The starting design is a 113-residue nanobody that sits against its target, a Roadblock/LAMTOR2 domain-containing protein from Endopterygota, using all three CDR loops and part of its framework. The structures here are computed rather than measured, so every effect on binding is a prediction too.

Target sequence: MTDDVKRFFHNIRKRVAGLNCIIITDRDGVPLMKVGDDKSLGMIMKPSFHTTFTMATEQSNKLGLGRNRNIISIYTGYQVVQMNKLPLLVTFIGTESCNIGHILALDQQIEMVLDEVKVAVTET

Starting nanobody: QVQLQESGGGLVQPGGSLRLSCAASGTPFSSPFVGWYRQAPGKERELVASIIGRRSIDYAESVEGRFTISRDNVKNTLYLQMNSLKPEDTAMYYCRDVYRNSWGQGTQVTVSS

Co-folded model of the target and the binder:
């Protein structure tokens, strides 16, 4: 189960109300995996979209409150959650009615799956 | 510091096949987050194929069904098998270890008659 990261995120995308797609990138927004429908969100897939969230995270880290864990951006027609799961960034993109609270509740489960993947592949 | 080295590029006719290899120097290539990317002249670098963990594979739509990414942990090598090559596949191909934030130097693939 944990070695099937794409299936795990596909199931999340199905279960969370209003969630359109999930994008997994590196620190710089370079894509690694995409789940869901990103055709209607082509503008959001542009490098400037990911760069903006990376810059916001960097500025947020300067506030003396430790490392930022999540950035939530709520727009008229979209809601975006970016989770810092270094060395990966996980971006959730949904409609205005997307259940953000459900996404945030999955933070630890997502971290566990990604951490387990790191251990399972690397030699002990 | 991991250094990645691609090989297997070259000139091939449309419809042909190539197998790209990527090896890490000095250490096992056991990264949990690896992929192949390509950059054609005048275009941005794009994802071709990736592996997350042992089995989670993603392909760009333009190559799905024609390319196969694989990894041999005994040989510490990441592969990209490219079949049914098209002129549009002409690009510099790079391997990447996302976990270690490392890129290879690139290997050129040219598809022309």
């Amino acid at each position: 189960m944990t070695d099937d990261v794409k299936r795990f995120f596909h199931n999340i995308r199905k279960r969370v109300a209003g969630l359109n797609c999930i994008i997994i990138t590196d620190r710089d927004g370079v894509p690694l995996m995409k789940v869901g429908d990103d055709k209607s969100l082509g503008m959001i897939m542009k490098p400037s979209f990911h760069t903006t969230f990376t810059m916001a995270t960097e500025q947020s880290n300067k506030l003396g409150l430790g490392r930022n864990r999540n950035i939530i951006s709520i727009y008229t027609g979209y809601q975006v959650v970016q989770m810092n799961k270094l060395p990966l960034l996980v971006t959730f993109i949904g409609t205005e009615s997307c259940n953000i609270g459900h996404i945030l509740a999955l933070d630890q489960q997502i971290e566990m799956v990604l951490d387990e993947v790191k251990v399972a592949v690397t030699e002990t | 510091q991991v250094q990645l080295q691609e090989s297997g590029g070259g000139l091939v006719q449309p419809g042909g096949s190539l197998r790209l290899s990527c090896a890490a120097s000095g250490t096992p290539f056991s990264s949990p987050f690896v992929g192949w990317y390509r950059q054609a002249p005048g275009k941005e670098r794009e994802l071709v194929a990736s592996i997350i963990g042992r089995r989670s594979i993603d392909y760009a739509e333009s190559v799905e069904g024609r390319f196969t990414i694989s990894r041999d942990n005994v040989k510490n090598t990441l592969y990209l098998q490219m079949n049914s090559l098209k002129p549009e596949d002409t690009a510099m191909y790079y391997c990447r270890d996302v976990y270690r934030n490392s890129w290879g130097q690139g290997t050129q693939v040219t598809v022309s008659s």

Residues are numbered sequentially along each chain, with no antibody numbering scheme. In CDR1, P32 rests on a target helix at V117, K118 and V121, while F33 lies among the target's L32, P87, L88 and K118. CDR2 runs along the target's L32–K34 strand and reaches D3, V5 and K6. Framework residues Y37 and L47 cover the target's V30, P31 and L32. In CDR3, R96 forms a salt bridge with target D26, and Y99 leans on target P87 and K118.

## Round 1: D58F

Is D58F, in CDR2, likely to strengthen binding? Yes, the prediction favors it over the starting design.

The aspartate has a salt bridge to target K6, a hydrogen bond to the backbone of K34 and a contact with M33. Phenylalanine gives up both polar links and lies against M33 and K34, suggesting that covering methionine and the greasy stem of lysine is worth more here than pairing charges. The binder's V98 and W103 also pick up target L32 and V30, respectively. This variant becomes the running best.

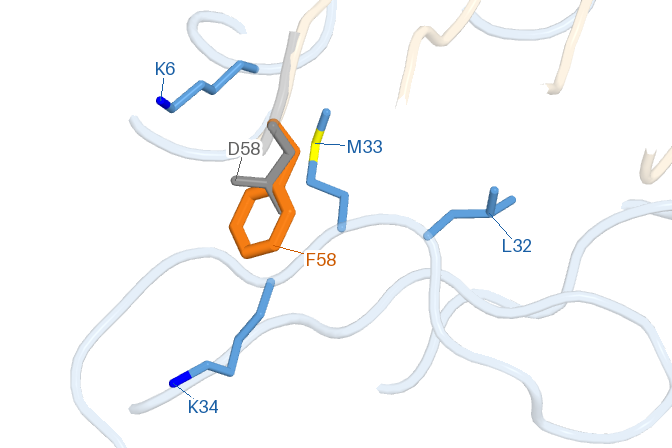
D58F beside target K6, L32, M33 and K34, with the old side chain in gray, the new one in orange and target residues in blue. Dashes in these pictures mark polar contacts in a single prediction; the text follows the consensus of the predictions, so the two can differ.

## Round 2: Y99L

Is Y99L, in CDR3, beneficial, detrimental or neutral? It is predicted to be beneficial.

Both side chains rest on target P87, so a compact hydrophobic residue seems sufficient. The new contacts come from the binder's R96, which adds a salt bridge to target D28 and touches V30. Removing the bulky ring may let the loop settle more comfortably. Y99L is carried forward.

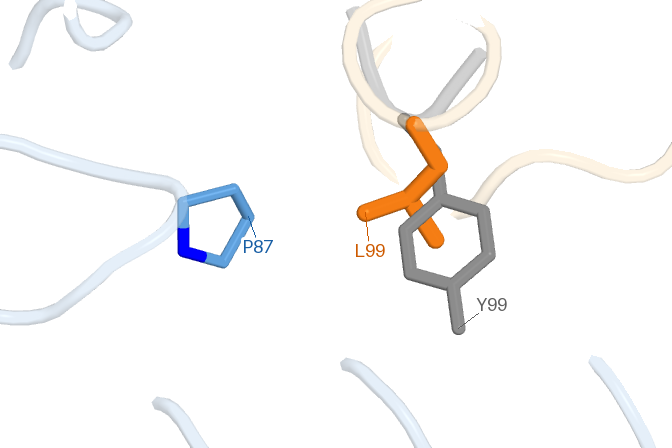
Y99L next to target P87.

## Round 3: S56H

Would S56H, in CDR2, disrupt binding? Yes, and the predicted loss is large.

In the running best, serine tucks against target V5 and hydrogen bonds to the backbone of D3 and V5. With histidine, the nanobody cannot be placed reliably on the target. A small hydroxyl can approach a backbone closely, and an imidazole ring probably lacks the room to do so. S56 stays.

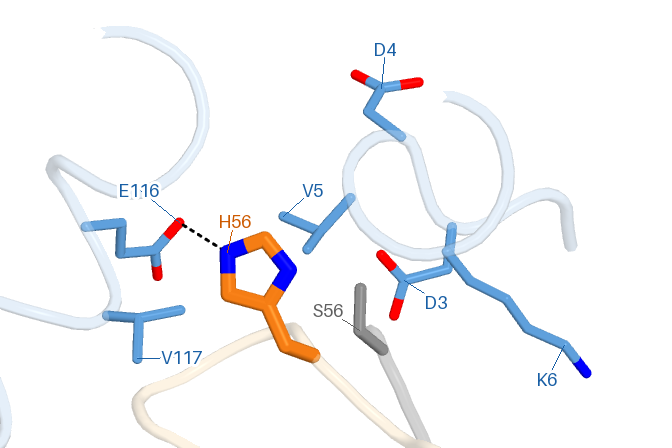
S56H with target D3 through K6, E116 and V117.

## Round 4: F29Q

Is F29Q, in CDR1, predicted to improve on the running best? No, the two are roughly equal.

Phenylalanine has no consistent contact with the target, and glutamine only grazes target T122. The binder's R96 loses its contact with target V30 at no evident cost. Position 29 appears to lie at the rim, where either side chain will do. The running best is unchanged.

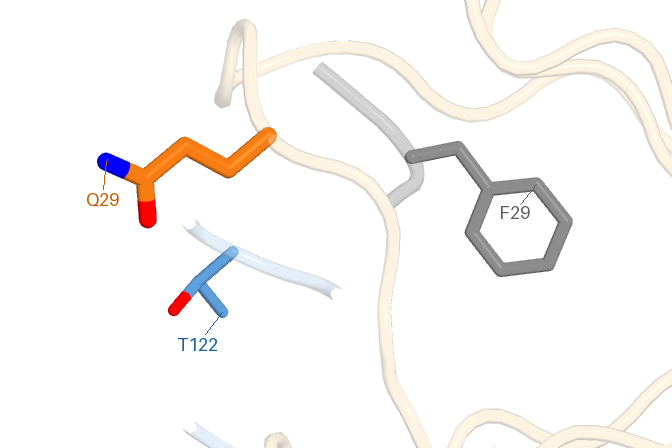
F29Q near target T122, with the old binder laid onto the new pose.

## Round 5: F29Q and S50T

Is pairing F29Q with the CDR2 substitution S50T a neutral change? No, the pair is predicted to improve binding.

Q29 again just brushes target T122. Threonine keeps serine's hold on target L32, both the packing and the backbone hydrogen bond, while the binder's R96 lets go of target D28 and V30. Since F29Q alone makes little difference, S50T is the likelier source of the gain, although it is not tested by itself. Its extra methyl may fill a little space beside the leucine, but no new contact confirms this. Both substitutions join the running best.

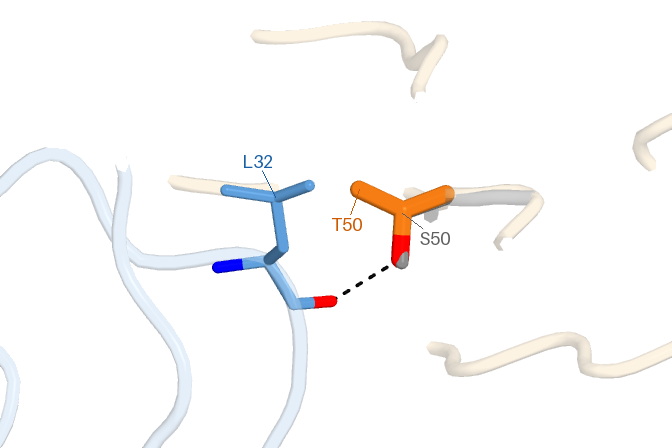
S50T beside target L32.

## Round 6: P32L

What does P32L, in CDR1, do to binding? Predicted binding suffers badly.

Proline sits on the target helix at K118 and V121, whereas leucine meets A120 and V121. Next door, the binder's F33 trades target P87 for V117. Farther away, binder I52 loses target V5, and binder E44 loses the salt bridge it has with target K46 in the running best. Proline's rigid ring may be shaping CDR1 in a way that a flexible hydrophobic chain cannot. The substitution is dropped.

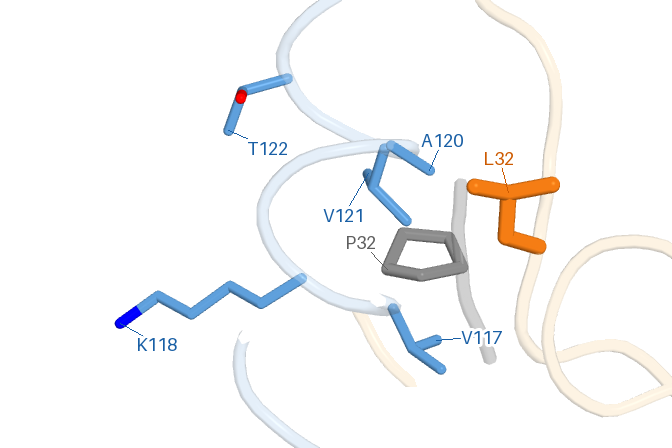
P32L against target V117, K118, A120, V121 and T122.

## Round 7: S31M and R96N

Are S31M in CDR1 and R96N in CDR3 likely to strengthen binding together? No, they are expected to weaken it greatly.

S31 only skims target V121, while R96 pairs with target D26. The double variant has no dependable modeled position on the target. Losing a positive charge beside the acidic D26 and D28 is a plausible cause, but the two substitutions are not separated, so methionine could also be responsible. Neither is kept.

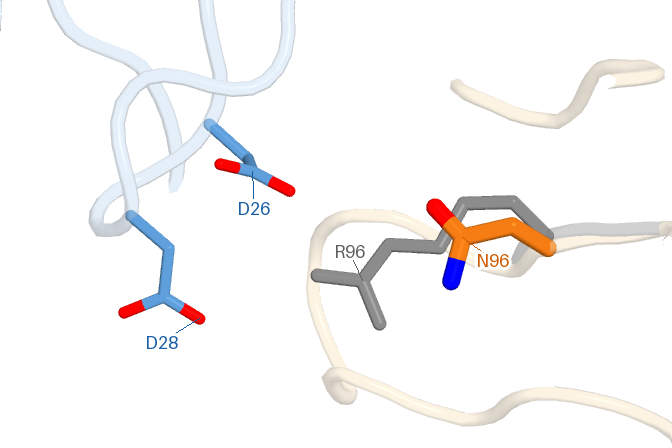
R96N near target D26 and D28, with the variant laid onto the earlier design's pose.

## Round 8: F33M

Does F33M, in CDR1, help, hurt or make no difference? It makes little difference to computed binding.

Phenylalanine spans target L32, P87, L88 and K118. Methionine keeps L88 and reaches V117, and other contacts rearrange around it. For example, binder L99 takes up target K118 and binder I57 gains a backbone hydrogen bond to target K6, while the binder's E44 salt bridge disappears. These gains and losses seem to cancel. The running best keeps F33.

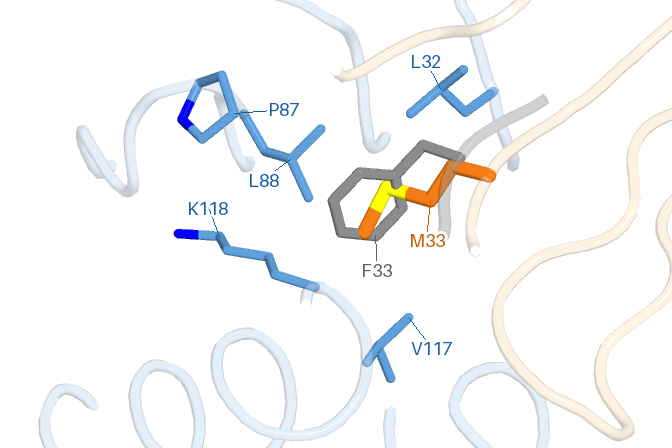
F33M among target L32, P87, L88, V117 and K118.

## Round 9: P32G

Would P32G disrupt binding? Yes, modeled binding falls sharply.

Where proline presses on target K118 and V121, glycine scarcely reaches V117 and V121. As with leucine, binder F33 slips from target P87 to V117 and the E44 salt bridge goes. Binder R54 also loses its hydrogen bond to the backbone of target A120, and closer contact between Q29 and target T122 does not compensate. Glycine probably costs both packing surface and loop stiffness, and it is not carried forward.

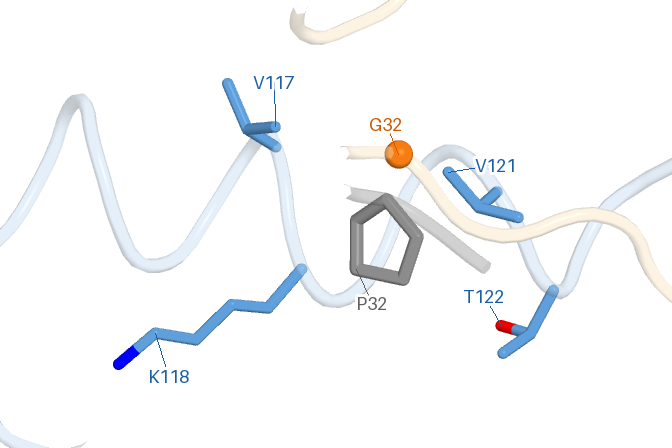
P32G facing target V117, K118, V121 and T122.

## Round 10: V98L

Is V98L, in CDR3, predicted to beat the running best? No, it is a long step backward.

Valine fits between target D26, L32 and P87. Leucine retains D26 and L32 but loses P87, and binder I52 comes away from target V5. These modest changes do not fully explain so large a drop, though the site may suit valine's short, branched shape better than a longer chain. V98 stays.

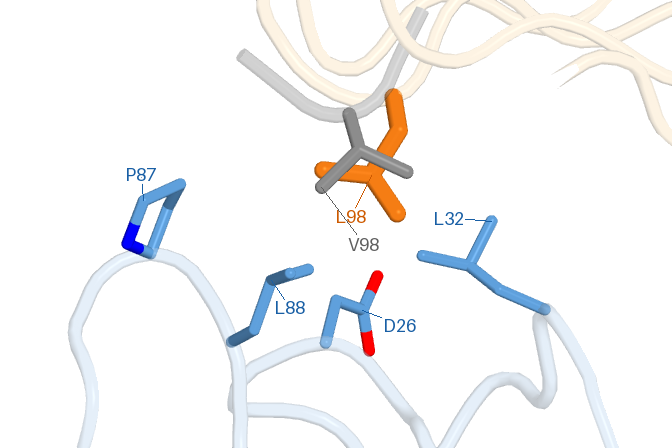
V98L among target D26, L32, P87 and L88.

## Round 11: P32D

Is P32D neutral as far as binding goes? No, it is predicted to be strongly detrimental.

With aspartate replacing the proline that rests on target K118 and V121, no convincing complex emerges. The nearby lysine might look like a partner for an acid, but much of this helix face is valine, a poor neighbor for a charge. Leucine, glycine and aspartate all fare badly, which points to a need for proline's own shape. The running best retains it.

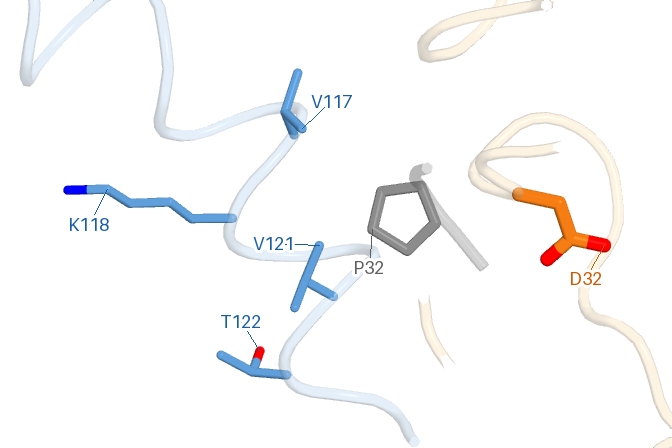
P32D alongside target V117, K118, V121 and T122.

## Round 12: F33Y

How does F33Y affect binding? In the prediction, binding is essentially unaltered.

Tyrosine preserves the ring's contacts with target L32, P87 and L88 but not K118, and binder R54 loses its hydrogen bond to target A120. Taken with the methionine result, this suggests that the patch accepts several large, mostly nonpolar side chains. The added hydroxyl brings no clear advantage, and F33 remains.

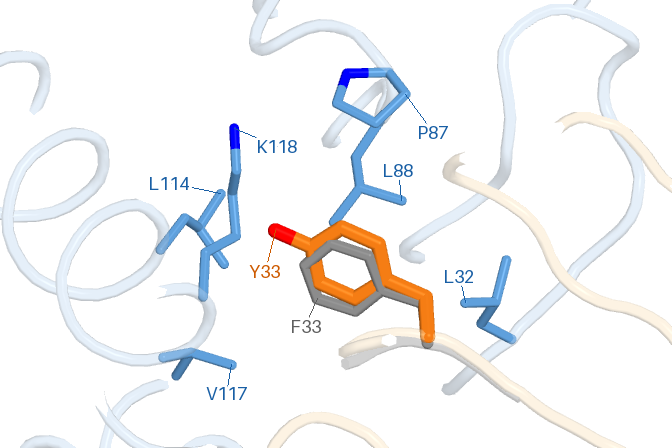
F33Y with target L32, P87, L88, L114, V117 and K118.

## Round 13: S30T

Is S30T, in CDR1, likely to strengthen binding? No, it is expected to be neutral.

Serine lightly touches target V121 and T122, and threonine settles more firmly on V121. A methyl group suits a valine neighbor, but this contact may be too peripheral to matter. The substitution is not adopted.

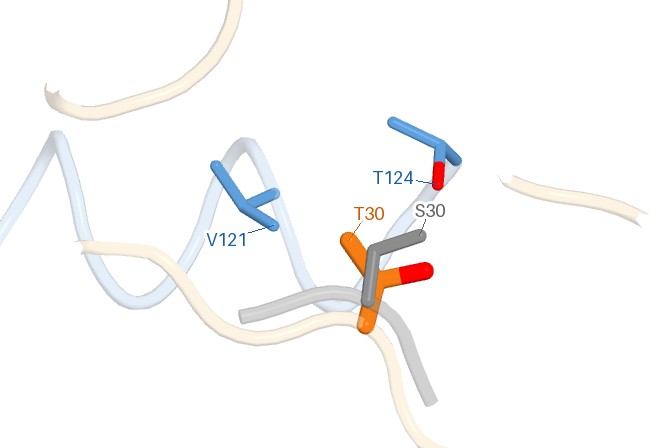
S30T near target V121 and T124.

## Round 14: S56N and V98K

Is the combination of S56N and V98K beneficial, detrimental or neutral? It is predicted to be detrimental, by a wide margin.

The running best has S56 hydrogen bonded to the backbone of target V5, and V98 nestled among target D26, L32 and P87. The variant finds no reliable binding arrangement. Lysine could in principle pair with D26, but it also brings length and charge to a largely nonpolar spot. Both positions respond poorly to larger residues in earlier rounds, so either substitution could be at fault. Both are discarded.

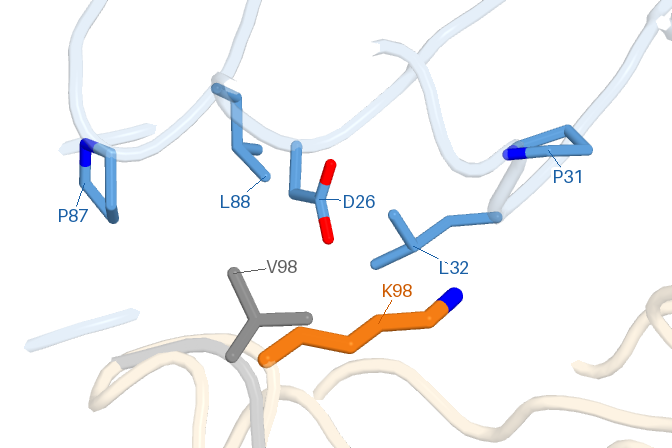
V98K with target D26, P31, L32, P87 and L88, the variant laid onto the earlier design's pose.

## Round 15: R55Y

Would R55Y, in CDR2, disrupt binding? No, modeled binding looks undisturbed.

Arginine makes only glancing contact with target D3, while tyrosine lies against it. The neighboring binder residue R54 gains a salt bridge to D3 and a contact with target T124, but gives up its hydrogen bond to A120. The exchange appears to be an even one, and the running best keeps R55.

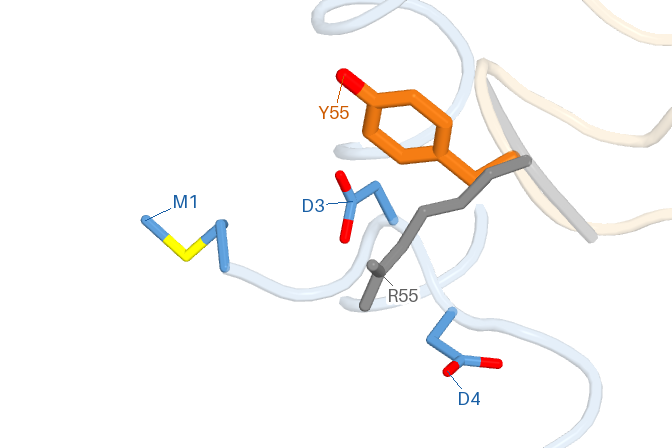
R55Y beside target M1, D3 and D4.

## Round 16: T50Y

Is T50Y predicted to be an improvement on the running best? No, it is far worse.

Threonine sits against target L32 and hydrogen bonds to its backbone. Tyrosine leaves the nanobody without a trustworthy placement. It also has a hydroxyl, but carries it at the far end of a ring that probably cannot fit where serine and threonine do. T50 stays.

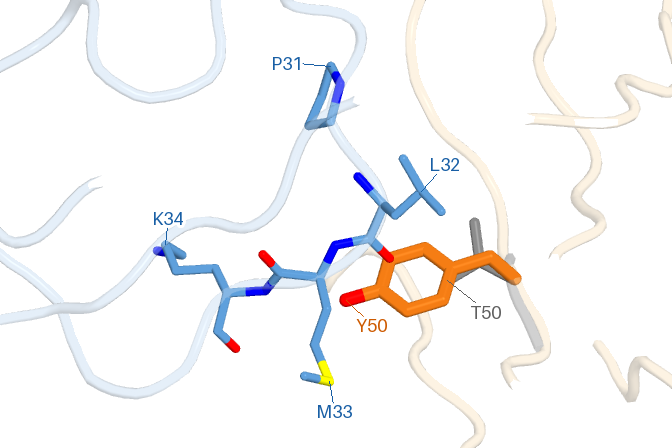
T50Y by target P31, L32, M33 and K34, with the variant laid onto the earlier design's pose.

## What this target wants

The best design overall comes from round 5 and carries F29Q, S50T, D58F and Y99L. It is predicted to bind far better than the start, with a confidently modeled interface.

Final nanobody: QVQLQESGGGLVQPGGSLRLSCAASGTPQSSPFVGWYRQAPGKERELVATIIGRRSIFYAESVEGRFTISRDNVKNTLYLQMNSLKPEDTAMYYCRDVLRNSWGQGTQVTVSS

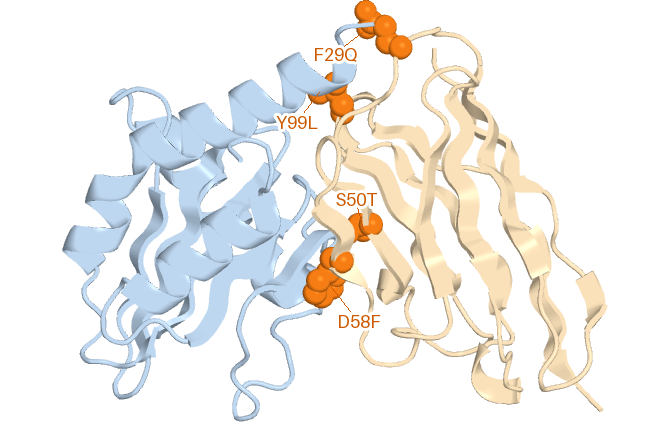
The whole final complex, with the target in pale blue, the binder in pale orange and the side chains that differ from the start as orange spheres.

The predictions favor a binder that covers the target's nonpolar surface around L32, M33, P87 and L88 with closely fitted side chains. On the binder, that means phenylalanine over aspartate at 58, leucine over tyrosine at 99, valine at 98, and a large, mostly nonpolar residue at 33, where phenylalanine, tyrosine and methionine all serve. Framework residues Y37, L47 and W103, along with I52 in CDR2, complete this surface, though none is varied here.

Where the binder meets target backbone, small hydroxyl side chains are favored: threonine at 50 and serine at 56. Proline is preferred at 32, against the target helix. Keeping R96 opposite target D26 looks prudent, although the evidence comes from a double substitution. Binder positions 29, 30 and 55 tolerate the changes tried, with little gain.

The predictions argue against replacing the binder's P32, putting rings at 50 or 56, or lengthening the side chain at 98, where even one extra carbon is costly.